The target is taurine dioxygenase from Balneolaceae.

Target sequence: MENKENLVDVQLIRDMLYDDDGYVKEFSNASIQSFGEFKQHFKESLLAREMDELRRAGHKIKPVAMMLKLDPVIEMYDTSKTYLEENRSTEELADLADDMETYCDTVIAEFQELV

Starting minibinder, 94 residues: LARLRRKREEFLADLREKGEALARREGATEADLDELFWAAFIAFVKVDRDAEDEEEDADLTEEELAEKKIEVFQEFARRIHELKQEARRILRAQ

In silico complex, binder last:
């Protein structure tokens, strides 16, 4: 039965990295940096309505987000592209950016426990 | 395409050489090998994180590109792990 669930699946990461504590620590450090850079790049690009920069941010984070099965990151990124294509309100963009930032902050905090 | 693949193979070849040389050195320990291969993993993760897409993949979707990058990461991590295990076998045979 599930308890309080973490977003970061530690066993998935350990399995992927051959149960090596050093590899897990370094992957976690890199992921903290990647999600930290991504959340800022995503927010700035979205609020500025810069589709090319938004896509660059998405392209950088999608491999790690997909590998770790962090589907909400992918869904919010896809939604952000749709919002720009539909010329949605700045308020809607800001709400999406806030949701992404909150999610990324949780992921980062969980990775920080692994370093 | 060919340039990135060549760079990755050169990195792995260099790592294999350094790992085996270290494993054969008198007084070397498994901790010495751990440090070498952790440093190699750090270097790989840093390069992989900062990598940009190549032109040769221009007709791939975003999802296909991401899946390809995942496969590359997993293959490279596996190759590094295998090289470490090879060096450890040499060390233990000393």
């Amino acid at each position: 039965m599930e308890n309080k669930e973490n977003l970061v699946d530690v066993q998935l990461i350990r399995d992927m990295l051959y149960d090596d504590d050093g590899y897990v620590k370094e992957f976690s450090n890199a992921s903290i940096q990647s999600f930290g850079e991504f959340k800022q790049h995503f927010k700035e690009s979205l609020l500025a309505r810069e589709m090319d920069e938004l896509r660059r941010a998405g392209h950088k984070i999608k491999p790690v987000a997909m590998m770790l099965k962090l589907d909400p990151v992918i869904e919010m990124y896809d939604t952000s592209k749709t919002y720009l294509e539909e010329n949605r309100s700045t308020e809607e963009l800001a709400d999406l950016a806030d949701d992404m930032e909150t999610y990324c902050d949780t992921v980062i905090a969980e990775f920080q426990e692994l370093v | 395409l060919a340039r990135l693949r060549r760079k990755r193979e050169e990195f792995l070849a260099d790592l294999r050489e350094k790992g085996e040389a270290l494993a054969r050195r008198e007084g070397a320990t498994e901790a010495d090998l751990d440090e070498l291969f952790w440093a190699a993993f750090i270097a790989f993760v840093k390069v992989d994180r900062d990598a940009e897409d190549e032109e040769e993949d221009a007709d791939l979707t975003e999802e296909e590109l991401a899946e390809k990058k995942i496969e590359v990461f997993q293959e490279f991590a596996r190759r590094i792990h295998e090289l470490k295990q090879e060096a450890r076998r040499i060390l233990r045979a000393q």

All structures and effects on binding described here come from computational prediction, not laboratory measurement.

According to the prediction, Arg49Lys with Glu62Arg makes the binder far worse at holding the target, so the starting design remains the reference. There, binder Arg49 in helix 2 forms a salt bridge with target Glu37, while binder Glu62 in helix 3 pairs with target Lys62 and Lys81. An arginine facing these lysines may be repelled, but the mutant cannot be placed reliably and neither mutation is isolated.

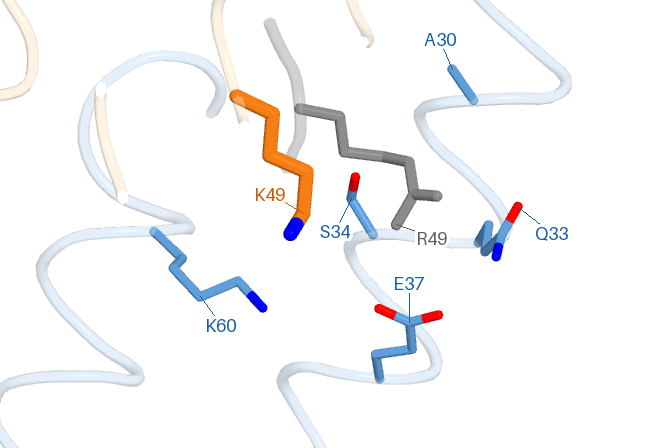
Arg49Lys laid onto the starting pose, with the old side chain gray, the new one orange, and target Ala30, Gln33, Ser34, Glu37 and Lys60 blue. Here and below, any dashes link polar atoms that lie close in one sampled model; the discussion ignores those that don't recur across predictions.

One would expect the Trp38Lys, Ile80Thr mutant to bind more tightly than the reference. In helix 2, binder Trp38 hydrogen-bonds to target Asp20 and rests against Gly22 and Tyr23; the lysine instead lies against target Glu26. In helix 3, the threonine hydroxyl adds a hydrogen bond to target Tyr23, which isoleucine only grazed. Binder Phe41 also reaches target Phe27, suggesting a closer fit. This mutant becomes the reference.

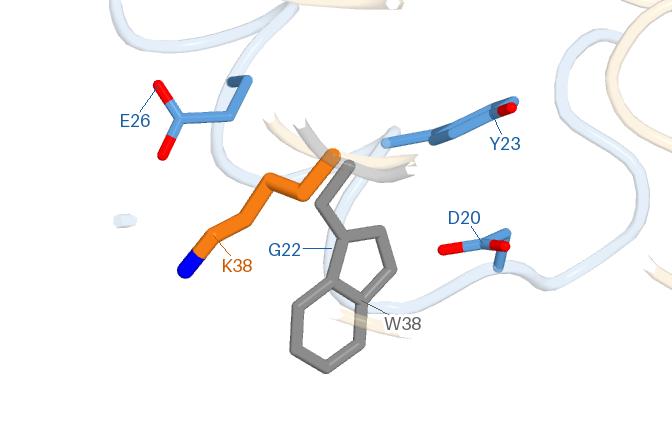
Trp38Lys beside target Asp20, Gly22, Tyr23 and Glu26.

The Ile42Arg, Glu63Ile mutant is a stronger predicted binder than the reference. Binder Arg42, in helix 2, keeps the isoleucine's contact with target Glu26 and adds a salt bridge to it. Binder Ile63, in helix 3, gives up a salt bridge to target Lys62 and hardly meets the surface. The new charge pair and extra packing along helix 2 plausibly outweigh that loss. Both mutations are carried forward.

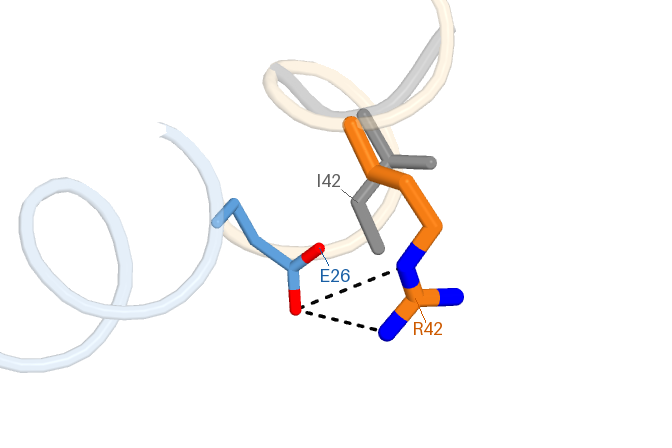
Ile42Arg beside target Glu26.

The Asp48Trp, Ile63Asp mutant behaves as an improved binder in the prediction. Binder Asp48, in helix 2, has no consistent partner, whereas tryptophan offers a broad nonpolar surface to target Pro63. Binder Asp63 restores the salt bridge to target Lys62, and binder Asp53 gains packing against target His59. Either mutation could account for the gain, and both enter the reference.

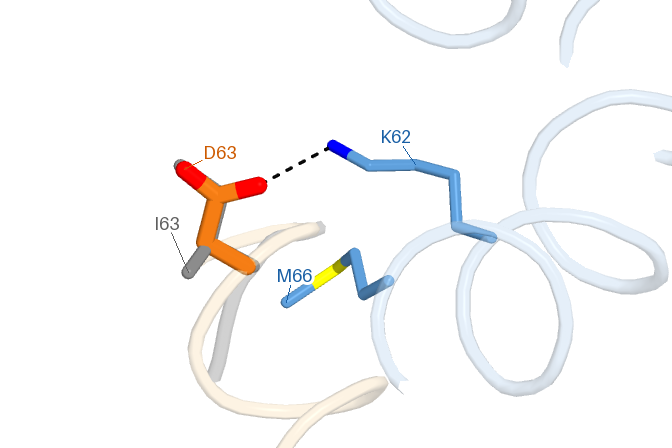
Ile63Asp beside target Lys62 and Met66.

For Arg49Gly with Asp63His against the reference, predicted binding is roughly a tie. Glycine removes the arginine's contacts with target Ala30, Ser34 and Glu37, and histidine forfeits the salt bridge to target Lys62. Binder Trp48 spreads onto target Val64 and Met67, which may compensate. Neither salt bridge appears essential, and the reference stands.

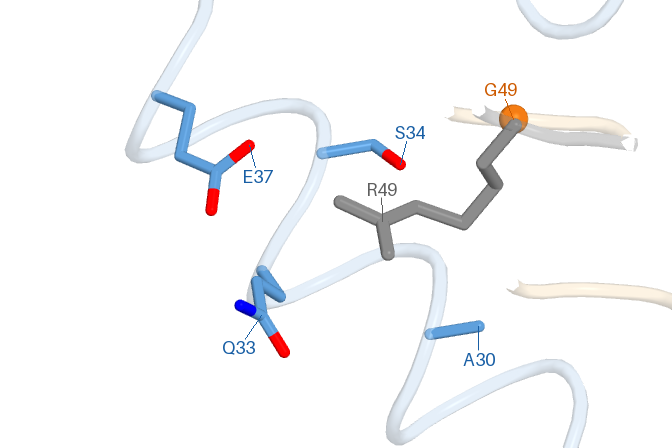
Arg49Gly beside target Ala30, Gln33, Ser34 and Glu37.

The Lys38Gln, Glu62Trp mutant is expected to keep about the affinity of the reference. Binder Gln38 retains the lysine's packing and adds a hydrogen bond to target Glu26. Binder Trp62 still lies against target His59 but loses the glutamate's salt bridges and its hydrogen bonds to target His59 and Tyr77. Removing a negative charge near target Asp78 may offset part of this cost. Neither mutation is retained.

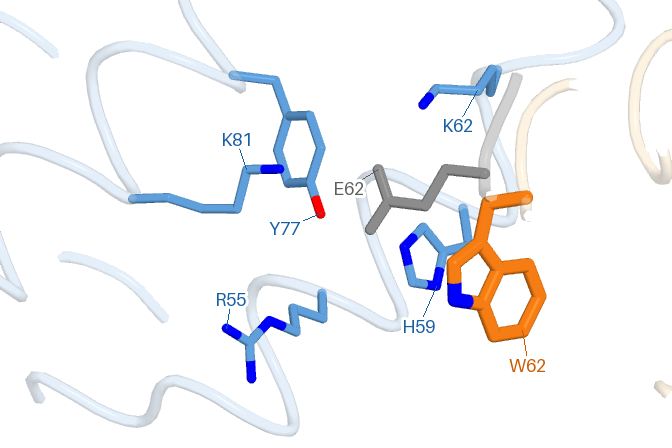
Glu62Trp among target Arg55, His59, Lys62, Tyr77 and Lys81.

According to the prediction, Asp53Gln with Glu67Tyr leaves the binder no better or worse at holding the target. Binder Asp53, in a loop, hydrogen-bonds to target His59, which the glutamine merely brushes. In helix 3, tyrosine turns a marginal contact with target Met66 into packing. The loss and gain may cancel, and the reference is unchanged.

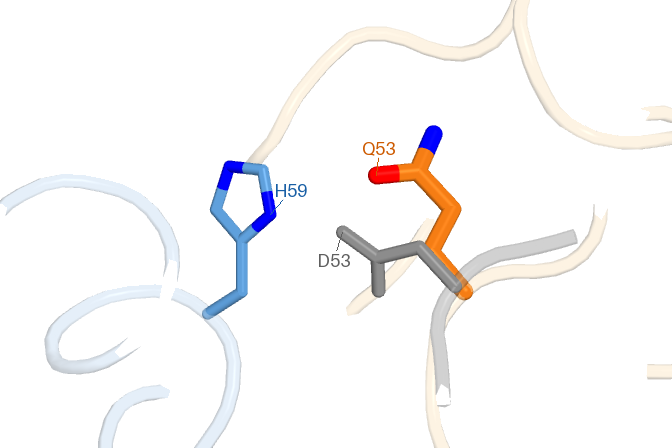
Asp53Gln beside target His59.

One would expect the Asp63Val, His81Ser mutant to bind about as tightly as the reference. Valine cannot form the salt bridge to target Lys62, and binder Glu62 loses its hydrogen bond to target His59, yet neither loss seems costly. Further along helix 3, serine maintains the histidine's contact with target Tyr18, suggesting that a ring is unnecessary there. The mutant is set aside.

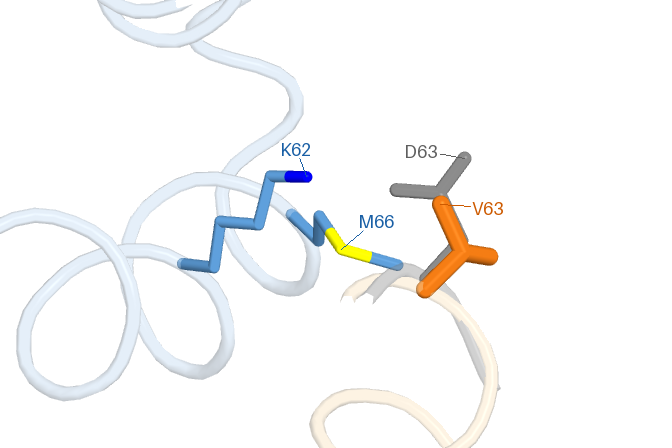
Asp63Val beside target Lys62 and Met66.

The Trp48Phe, Ala58Glu mutant is, as modelled, about as effective a binder as the reference. Phenylalanine sits against target Pro63 as tryptophan does, so the smaller aromatic group appears sufficient. Binder position 58 lies in a loop and makes no lasting target contact with either side chain. The reference is kept.

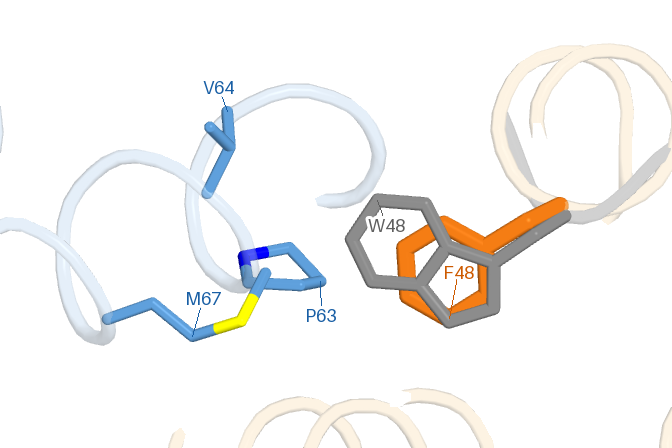
Trp48Phe beside target Pro63, Val64 and Met67.

The Phe41Arg, Phe73Ile mutant behaves as a severely compromised binder in the prediction. Binder Phe41 in helix 2 and Phe73 in helix 3 converge on target Leu17 and Phe27. The arginine leaves this patch for a salt bridge with target Asp20, while the isoleucine loses target Met16, Leu17 and Phe27, keeping only Met67. The binder shifts, and its Phe37 and Lys38 lose their packing. Disruption of a hydrophobic core is the likely cause, although the two mutations cannot be separated. Both are discarded.

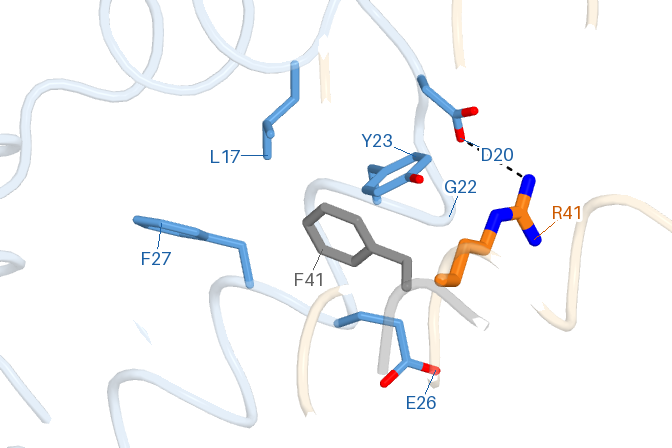
Phe41Arg among target Leu17, Asp20, Gly22, Tyr23, Glu26 and Phe27.

Comparing Glu62Gln plus Lys69Ala with the reference gives a near tie in computed binding. Glutamine loses both salt bridges but still contacts target His59, hydrogen-bonds to target Tyr77 and gains a bond to the backbone of target Arg55. Alanine, in helix 3, preserves the contact with target Pro63. Wider packing by binder Trp48 and a salt bridge from binder Asp50 to target Lys60 may make up the difference. The reference stays.

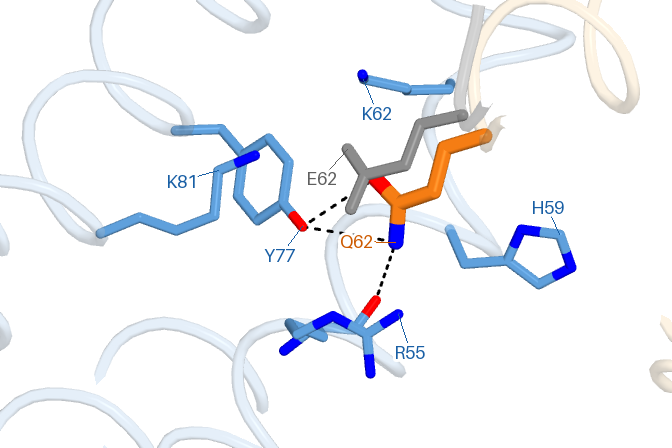
Glu62Gln among target Arg55, His59, Lys62, Tyr77 and Lys81.

The Lys38Arg, Asp53Glu mutant is predicted to keep roughly the affinity of the reference. Both mutations conserve charge. Arginine adds a salt bridge to target Glu26 and a contact with target Lys25, while glutamate reproduces the aspartate's interactions with target His59. The extra contacts bring no clear benefit, perhaps because binder Arg49 now approaches the like-charged target Lys60. Neither mutation is adopted.

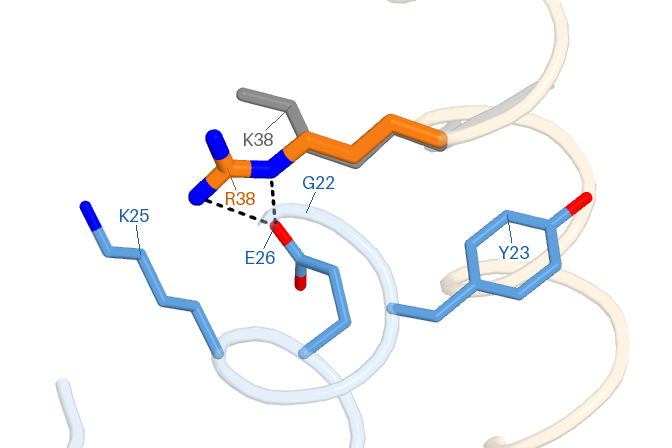
Lys38Arg beside target Gly22, Tyr23, Lys25 and Glu26.

According to the prediction, Arg49Ser with Thr80Trp makes the binder worse at holding the target. Serine keeps the hydrogen bond to target Ser34 but loses target Ala30 and Glu37. Tryptophan meets target Tyr23 without the threonine's hydrogen bond, and binder Phe37 loses its contact with that ring. Since glycine is tolerated at binder position 49, bulk at position 80 is the more plausible cause, though it is not tested alone. The reference stands.

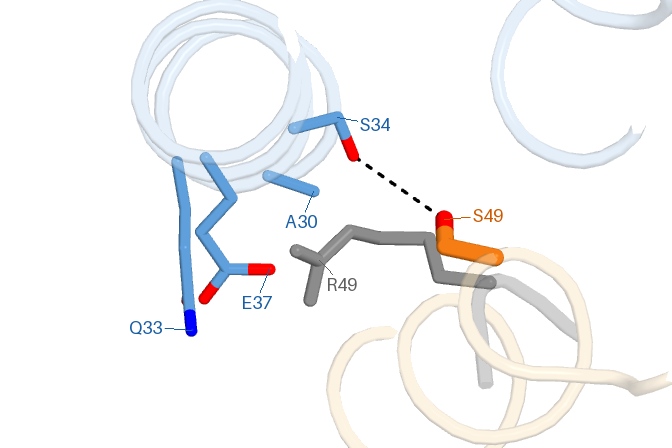
Arg49Ser beside target Ala30, Gln33, Ser34 and Glu37.

One would expect the Arg42Gly, Ile70Glu mutant to bind about as tightly as the reference. Glycine abandons the salt bridge to target Glu26. In helix 3, glutamate keeps the isoleucine's contacts with target Pro63 and Met67 but loses Met66. Binder Val45 and Trp48 gain packing, while binder Phe41 loses target Phe27 and binder Thr80 its hydrogen bond. The contacts do not fully explain this tolerance. The mutant is not carried forward.

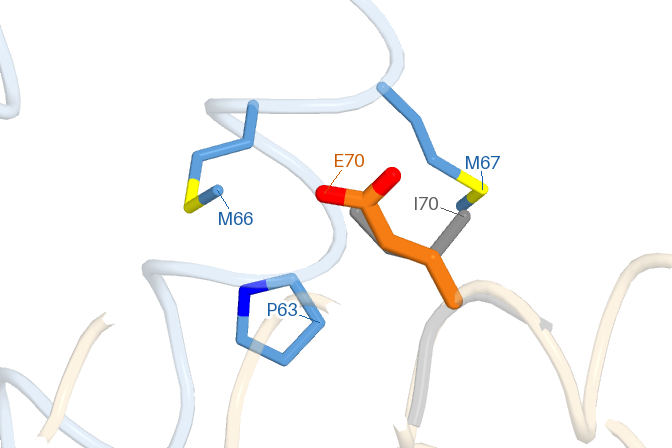
Ile70Glu beside target Pro63, Met66 and Met67.

The Arg42Tyr, Glu62Phe mutant is a weaker predicted binder than the reference. Tyrosine trades the salt bridge to target Glu26 for contact with target Ala30 and a hydrogen bond to target Gln33. Phenylalanine lies against target Gly58, His59, Lys62 and Tyr77 without the glutamate's polar bonds. Each position tolerates loss of its charge in another mutant, so the penalty may reflect losing both together, or the accompanying loss of contacts by binder Phe41 and Arg49. Both mutations are dropped.

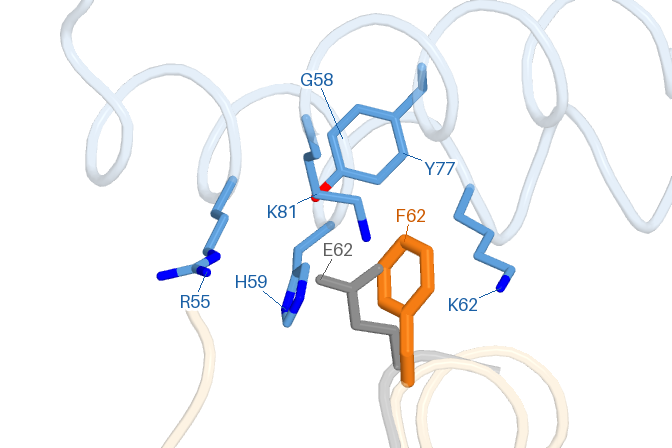
Glu62Phe among target Arg55, Gly58, His59, Lys62, Tyr77 and Lys81.

The Asp63Asn, Glu67Lys mutant behaves in the prediction as a binder roughly equivalent to the reference. Asparagine replaces the salt bridge to target Lys62 with a hydrogen bond. Lysine, with its long aliphatic stem, settles against target Met66, which the glutamate scarcely reached. These modest exchanges leave the reference in place.

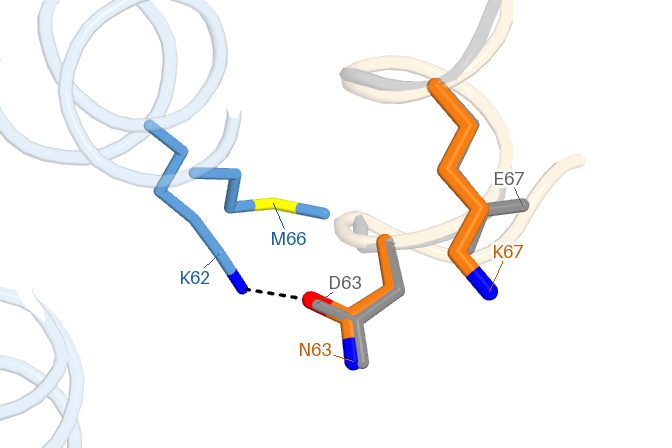
Asp63Asn and Glu67Lys beside target Lys62 and Met66.

The best design overall is the reference established by the Asp48Trp, Ile63Asp mutant. It differs from the start by Trp38Lys, Ile42Arg, Asp48Trp, Glu63Asp and Ile80Thr, and is predicted to bind far better.

Final sequence: LARLRRKREEFLADLREKGEALARREGATEADLDELFKAAFRAFVKVWRDAEDEEEDADLTEDELAEKKIEVFQEFARRTHELKQEARRILRAQ

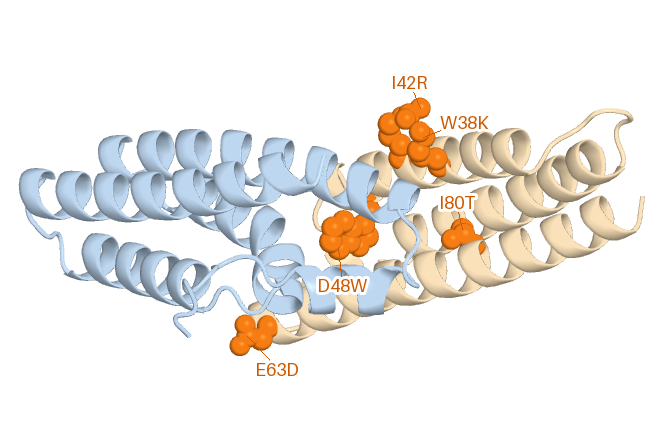
The final complex, with the target pale blue, the binder pale orange and side chains that differ from the start as orange spheres.

The predictions favor a binder built around Phe41 and Phe73, which together cover the hydrophobic surface of target Met16, Leu17, Tyr23, Phe27 and Met67. An aromatic side chain at binder position 48, tryptophan or phenylalanine, suits target Pro63. A small hydrogen-bonding residue at binder position 80 suits target Tyr23, and lysine, glutamine or arginine at binder position 38 suits target Glu26. These preferences are inferred from paired mutations.

Around this core, the favored design complements the target's charges: binder Arg42 and Arg49 face target Glu26 and Glu37, binder Glu62 and Asp63 face target Lys62, and the untested binder Lys84 faces target Asp20. Several of these salt bridges can be lost with little predicted cost, and binder positions 53, 58, 63, 67, 69, 70 and 81 accept the alternatives tried. The combinations to avoid are replacing both central phenylalanines, arginine at binder position 62 with lysine at 49, tryptophan at 80 with serine at 49, and aromatic residues at both 42 and 62.